Interviewer: The binder covers a helical face and the neighbouring strands of its target, a nucleotidyltransferase domain-containing protein from Gammaproteobacteria.

The target sequence is: MAGLERLADVYGFGSYFKGESNFNDIDILIVQNSNSFKSCKVAISLKKNLLARVDKVSVTMLSKSEESEVNFIEKASAKHLSPYNGKNLCEIIAAIEDISSVCK

The starting minibinder is: GKIEKLRKRLESILKEFRKEYKSPREFFSEEGGDIKLKLEVPEEDLEVFEEFLRKNGVNLELIKDEEKDGIRVVTYRVNSFSERIRIFN

Computed backbone of the complex, before any changes:
Amino acid sequence: MAGLERLADVYGFGSYFKGESNFNDIDILIVQNSNSFKSCKVAISLKKNLLARVDKVSVTMLSKSEESEVNFIEKASAKHLSPYNGKNLCEIIAAIEDISSVCK
Amino acid sequence: GKIEKLRKRLESILKEFRKEYKSPREFFSEEGGDIKLKLEVPEEDLEVFEEFLRKNGVNLELIKDEEKDGIRVVTYRVNSFSERIRIFN
Repeated sequence: MAGLERLADVYGFGSYFKGESNFNDIDILIVQNSNSFKSCKVAISLKKNLLARVDKVSVTMLSKSEESEVNFIEKASAKHLSPYNGKNLCEIIAAIEDISSVCK
Repeated sequence: GKIEKLRKRLESILKEFRKEYKSPREFFSEEGGDIKLKLEVPEEDLEVFEEFLRKNGVNLELIKDEEKDGIRVVTYRVNSFSERIRIFN
């Protein structure tokens, strides 16, 4: 996606992304670039779209600085799923829903 | 005083917001030692505004919340500024 700005990063954590068939939620972390108004707008828009499109999703939002302070990614063993560029929502949803692939 | 420092800090934070948005109307009043913030924003933007304030350490107490035709008119008491919010304690 040449020329598209990286606006946030999406991670998965919890039992769903560990491949456990007995899960309650699909745990998603959005790491937004900063605490600015623009970054908050991007993160909330992405969260709302994920909540509307993916059943049982639970969203946590941290800025890069907040994530660095709490080490959430390391402590949760979160898996990077996709960057977000403002236009690739469908790729993110596919990454969330693709737990297994017959062809891949 | 202390109230003036709080008001100046809030105004500084809101300058960034005003650079991004021209639509929200806001104003401050100071009564009884409190700073009150009134916003008139489209309903879809309220959550963004609240998250921005929270990310910048502003603690809000909702006092009044009205809605007409997709515009939210909310009034908050600005209680204090806090350290950055942590998701886990």

What does that surface offer?

Designer: Target F37, C40, I44 and M61 form a hydrophobic patch, with K47 and K48 on one side and E66 on the other. The binder lays its second helix across it. The structures and binding outcomes here are computer predictions, not measurements.

Interviewer: The first round changes the binder by E16->W + F17->I + E20->M + R86->E. What happens?

Designer: It ranks worse than the start. W16 reaches target F37, but positions 17 and 20 both let go of that ring, probably a poor trade.

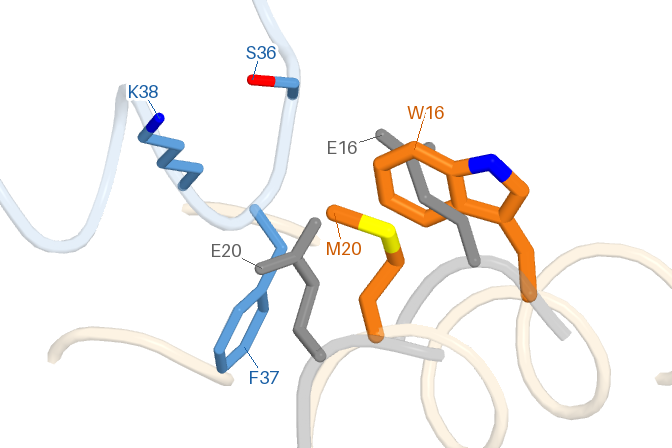
E20->M and E16->W near target S36 and F37, with old side chains gray, new ones orange and target residues blue. Throughout, dashed lines are the polar contacts of just the one model drawn; the text follows the consensus of the predictions, so the two can differ.

Interviewer: And E16->D + Y21->A + V48->A + E51->D?

Designer: Predicted affinity holds about level, so the start remains the running best. Both alanines still touch target F37. D51 loses target I44 and M61, while binder K55 trades target C40 for Q32 and L62, perhaps compensating.

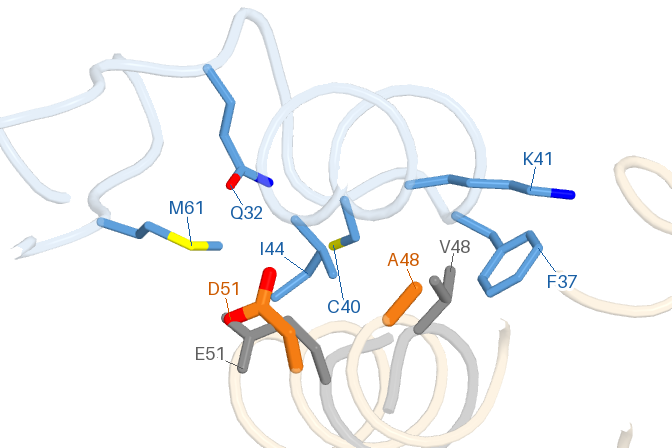
V48->A and E51->D beside target F37, C40, I44 and M61.

Interviewer: What about E47->S + K55->E + K68->E?

Designer: Predicted affinity falls sharply, and the binder has no reliable placement. Binder E47 originally pairs with target K47 and K48, and binder K55 with target E66. Removing one charge and reversing the other plausibly breaks these salt bridges.

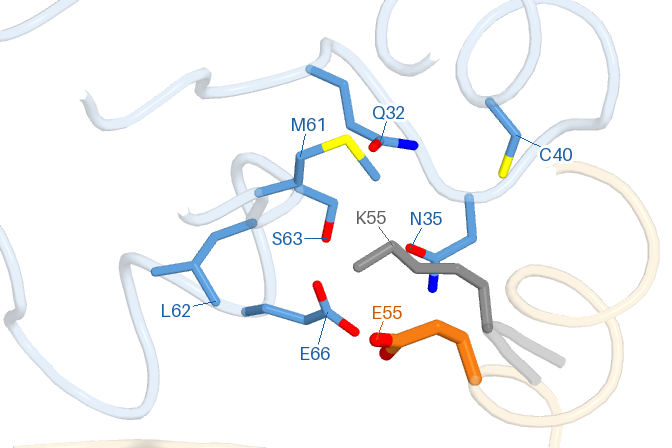
K55->E, overlaid on the earlier pose, near target N35 and E66.

Interviewer: How does E16->K + E47->Y + F49->Y fare?

Designer: It ranks worse. Y49 keeps target F37, but K16 leaves target S36, and Y47 only grazes target I44 and K48. A neutral ring cannot replace glutamate's salt bridges, which may account for the drop.

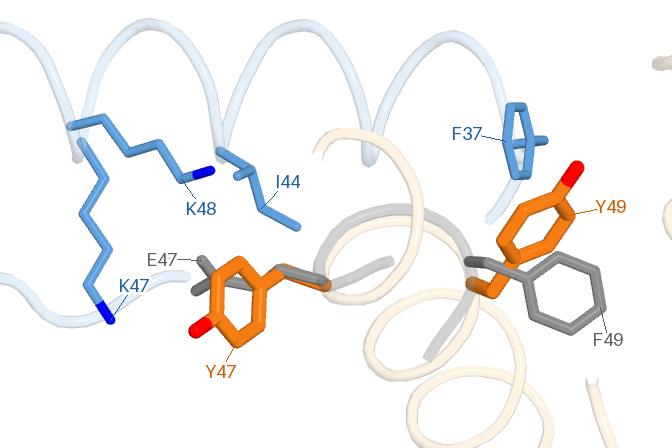
E47->Y and F49->Y beside target F37, I44, K47 and K48.

Interviewer: Next is E20->K + D45->L + V48->L + K55->E.

Designer: That ranks far worse, leaving the binding geometry uncertain. An acid would again face target E66, while the binder sheds two acids elsewhere. Charge mismatch is plausible, though no substitution is isolated.

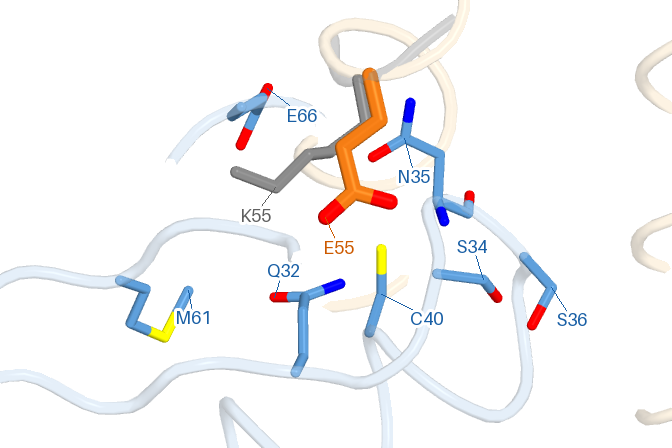
K55->E, overlaid on the earlier pose, near target C40 and E66.

Interviewer: What follows from E44->K + K55->W + R84->N?

Designer: A large fall in predicted affinity, with no dependable structure for the complex. Tryptophan cannot form a salt bridge with target E66, and the new lysine may repel target K48.

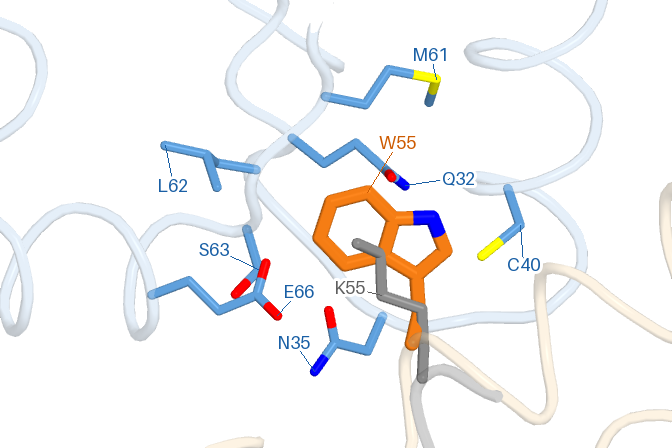
K55->W near target N35, M61 and E66.

Interviewer: And E20->V + V48->M + R86->W?

Designer: This also ranks far worse and cannot be placed with confidence. Binder V48 normally nestles among target F37, C40, K41 and I44. Methionine might fit less neatly, but the other substitutions could matter as much.

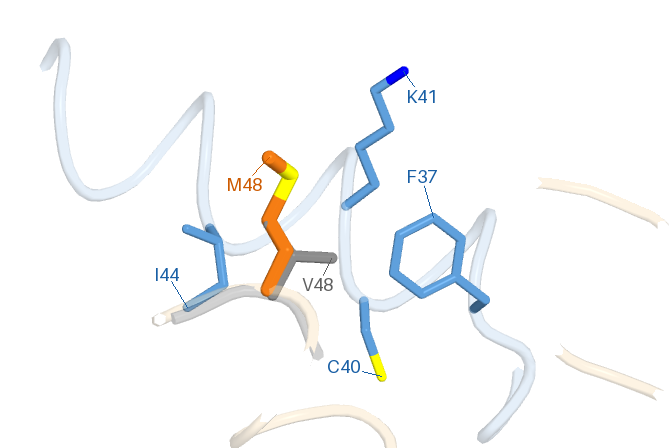
V48->M among target F37, C40, K41 and I44.

Interviewer: What does E40->L + D45->Q + N79->G do?

Designer: Predicted affinity falls steeply, and no convincing arrangement emerges. None of these binder positions steadily touches the target in the running best, so contacts do not explain it.

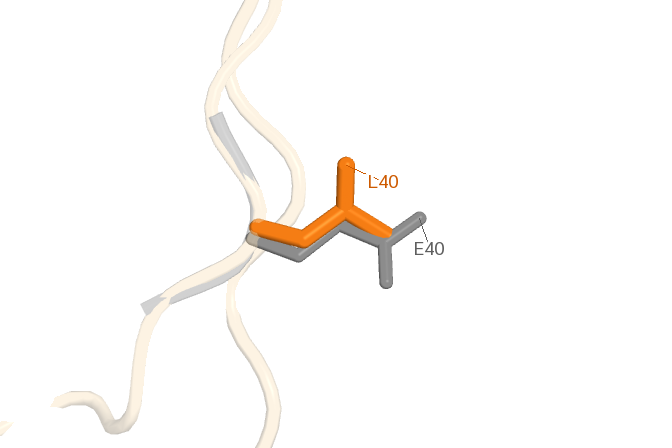
E40->L, overlaid on the earlier pose, with no target residue nearby.

Interviewer: How about K36->I + E40->L + N59->E + E67->I?

Designer: It ranks far worse, again without a trustworthy placement. All four lie in binder strands that lack steady target contacts. An effect on the binder's own fold is possible, but only a guess.

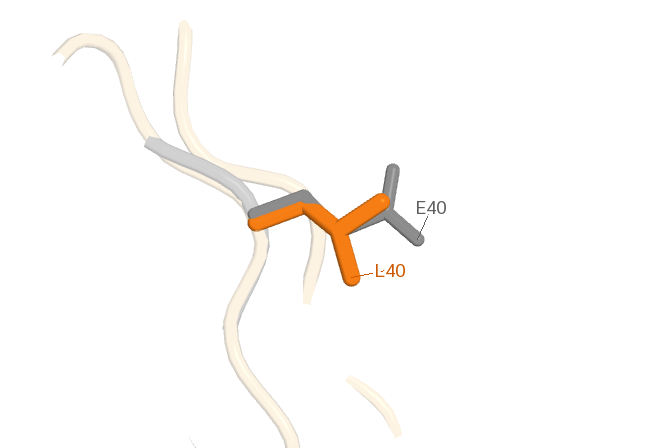
E40->L, overlaid on the earlier pose, too distant for target residues to appear.

Interviewer: Then V48->Y + F52->L + R86->H?

Designer: Predicted affinity falls a long way, and the binder's position is unresolved. Binder V48 and F52 ordinarily share target F37 and C40, so enlarging one while shrinking the other may spoil their fit.

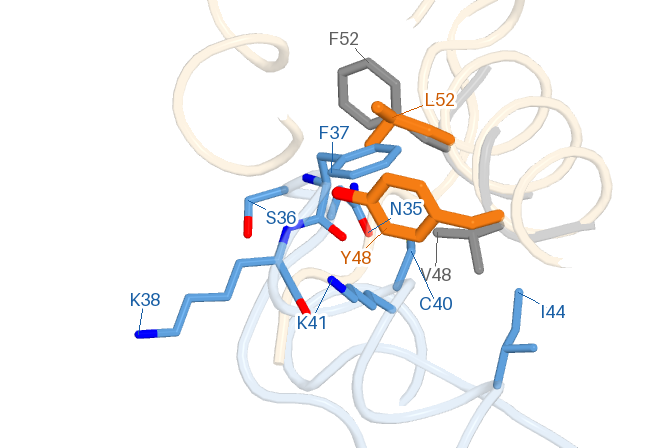
V48->Y and F52->L, overlaid on the earlier pose, near target F37 and C40.

Interviewer: Where does E16->Y + V48->M + E51->W + N56->V land?

Designer: It ranks worse. W51 keeps that position's packing and adds a hydrogen bond to target Q32. However, M48 loses target C40, and valine's side chain cannot make binder N56's hydrogen bond to the target N35 backbone. Those losses may outweigh the gain.

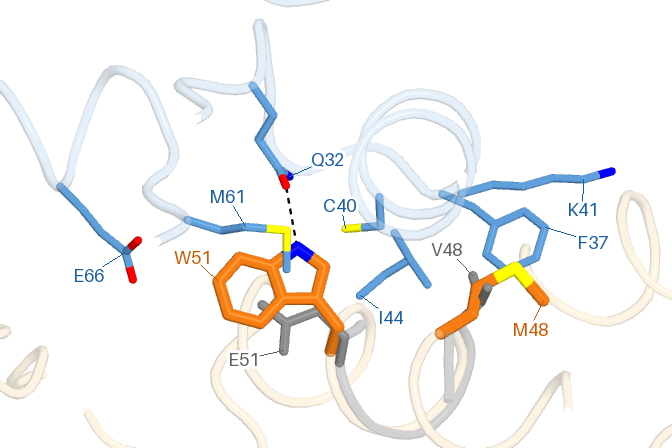
E51->W and V48->M near target Q32, C40, I44 and M61.

Interviewer: And E16->T + F52->L + R84->T?

Designer: Predicted affinity falls. Positions 16 and 52 lose target S36, binder F17 leaves target F37, and binder N56 loses its hydrogen bond. That edge seems to loosen, despite a new salt bridge between binder D45 and target K41.

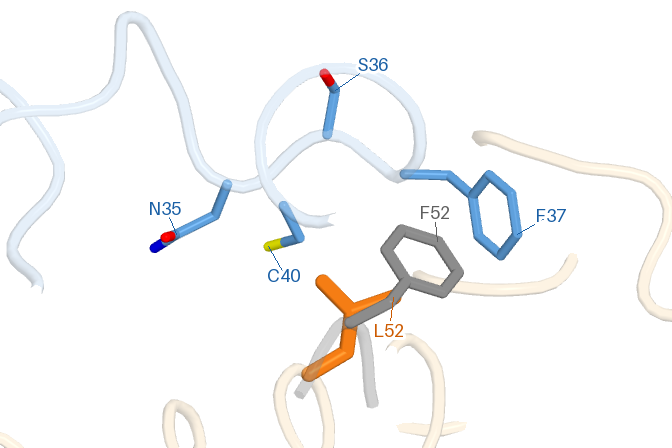
F52->L beside target N35, S36, F37 and C40.

Interviewer: What comes of E47->L + F49->H + F52->V?

Designer: The design ranks worse. L47 still meets target I44 but forms no salt bridges, H49 loses target F37, and the small V52 misses target S36. Both charge pairing and packing appear to suffer.

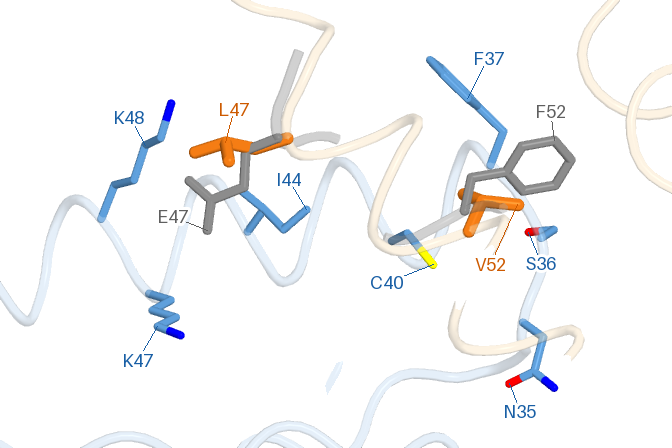
F52->V and E47->L near target F37, I44, K47 and K48.

Interviewer: How does V48->Y + R84->E + F88->I compare?

Designer: Predicted affinity falls here too. Y48 retains target F37, K41 and I44 but loses C40, suggesting that extra bulk buys nothing. In the binder's tail, E84 makes no lasting contact and I88 only brushes target V59 and M61.

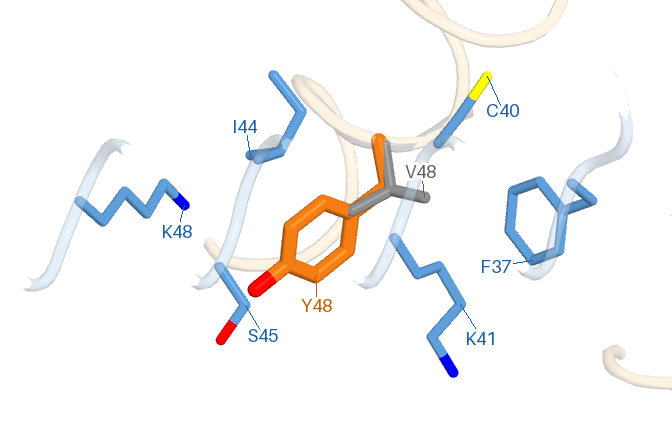
V48->Y among target F37, C40, K41 and I44.

Interviewer: What about E47->D + F52->L + R84->M?

Designer: It ranks far worse, with no credible bound arrangement, so the start is still the running best. Aspartate keeps the charge but may be too short for target K47 and K48. Losing binder F52's ring could also contribute.

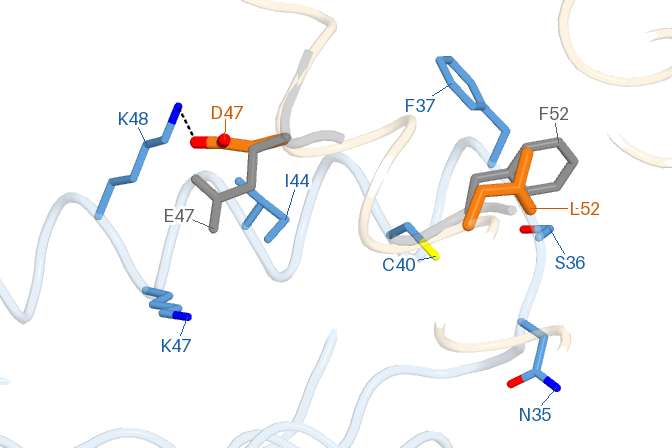
F52->L and E47->D near target F37, C40, K47 and K48.

Interviewer: And E51->Y + V73->I + I85->V?

Designer: Predicted affinity rises sharply, and all three substitutions enter the running best. Y51 keeps target C40, I44 and M61 and hydrogen-bonds to Q32. A ring with a polar tip probably suits this largely greasy site better than glutamate does.

I73 makes no steady target contact, but the tail settles in. V85 rests against target E66, E69 and V70, where isoleucine only skims E66. Binder F88 and N89 gain hydrogen bonds to the backbones of target M61 and V59, respectively. The credit cannot be assigned to any one substitution.

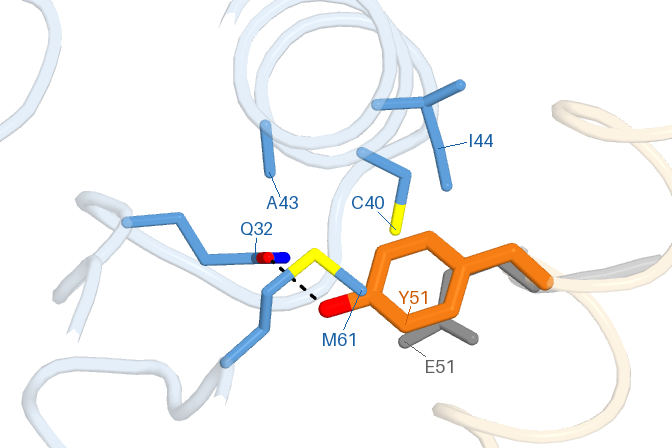
E51->Y among target Q32, C40, I44 and M61.

Interviewer: From that design, what does V48->W + F52->T + F88->G + N89->Y do?

Designer: It ranks worse and is dropped. W48 keeps target K41 but loses F37 and I44, T52 loses target S36, and the tail's new hydrogen bonds disappear. Binder E16 also detaches, so the damage appears widespread.

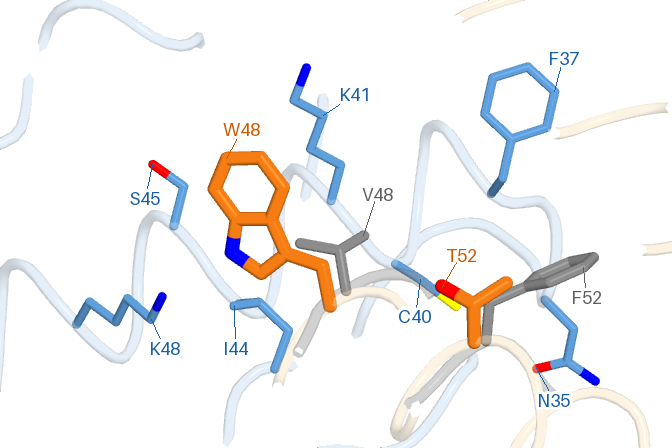
V48->W and F52->T near target F37, K41 and I44.

Interviewer: And V41->I + K55->R + L60->Y + N89->Q?

Designer: This ranks better and becomes the running best. R55 preserves the salt bridge to target E66, adding contact with L62 and a hydrogen bond to the M61 backbone. Arginine's longer reach and extra donors may help, though it is not tested alone.

Q89 swaps target V59 for a backbone hydrogen bond with target K47, while I41 and Y60 make no steady target contact. Binder E20 replaces E16 in bonding to target F37's backbone, binder D45 pairs with target K41, and binder V48 regains target C40.

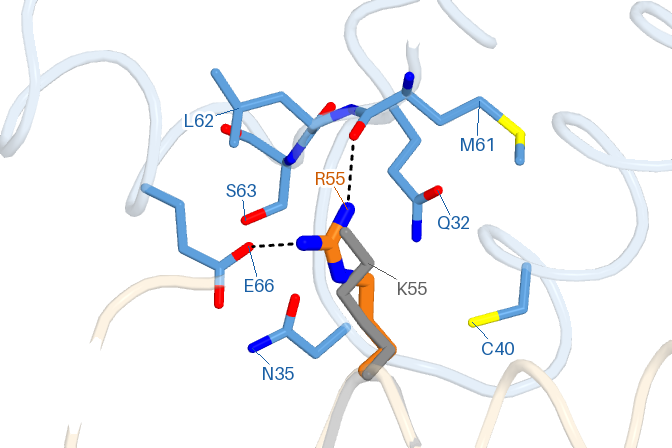
K55->R near target M61, L62 and E66.

Interviewer: Which design is best overall?

Designer: The one carrying V41->I + E51->Y + K55->R + L60->Y + V73->I + I85->V + N89->Q. It ranks far better than the start, with a confidently predicted interface.

Its sequence is: GKIEKLRKRLESILKEFRKEYKSPREFFSEEGGDIKLKLEIPEEDLEVFEYFLRRNGVNYELIKDEEKDGIRIVTYRVNSFSERVRIFQ

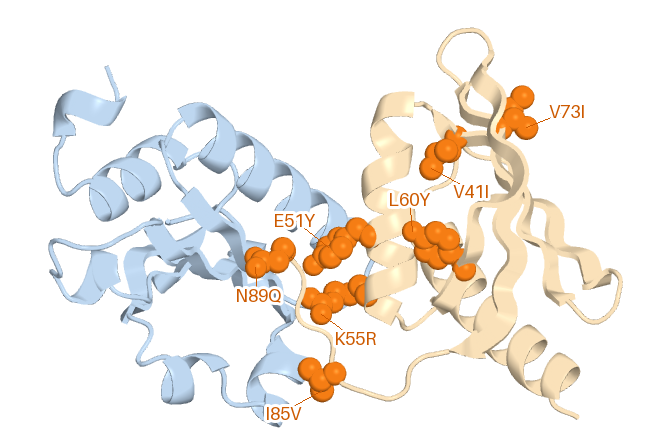
The final complex, with the target pale blue, the binder pale orange and side chains changed from the start as orange spheres.

Interviewer: So what does this target want from a binder?

Designer: The predictions favor binder aromatics F17, Y21, F49 and F52 around target F37, a compact residue such as valine at binder position 48, and tyrosine at 51 reaching target Q32. Around that core they favor matched charges: binder D45 and E47 facing target K41 and K48, and a positive side chain at 55 facing target E66. Binder N56 and F88 supply hydrogen bonds to the target backbone, while V85 and I87 add hydrophobic packing from the tail.

They disfavor combinations that enlarge binder position 48, shrink F52, replace E47 or remove the positive charge at 55. Because every round changes several residues, these preferences are inferred from recurring patterns.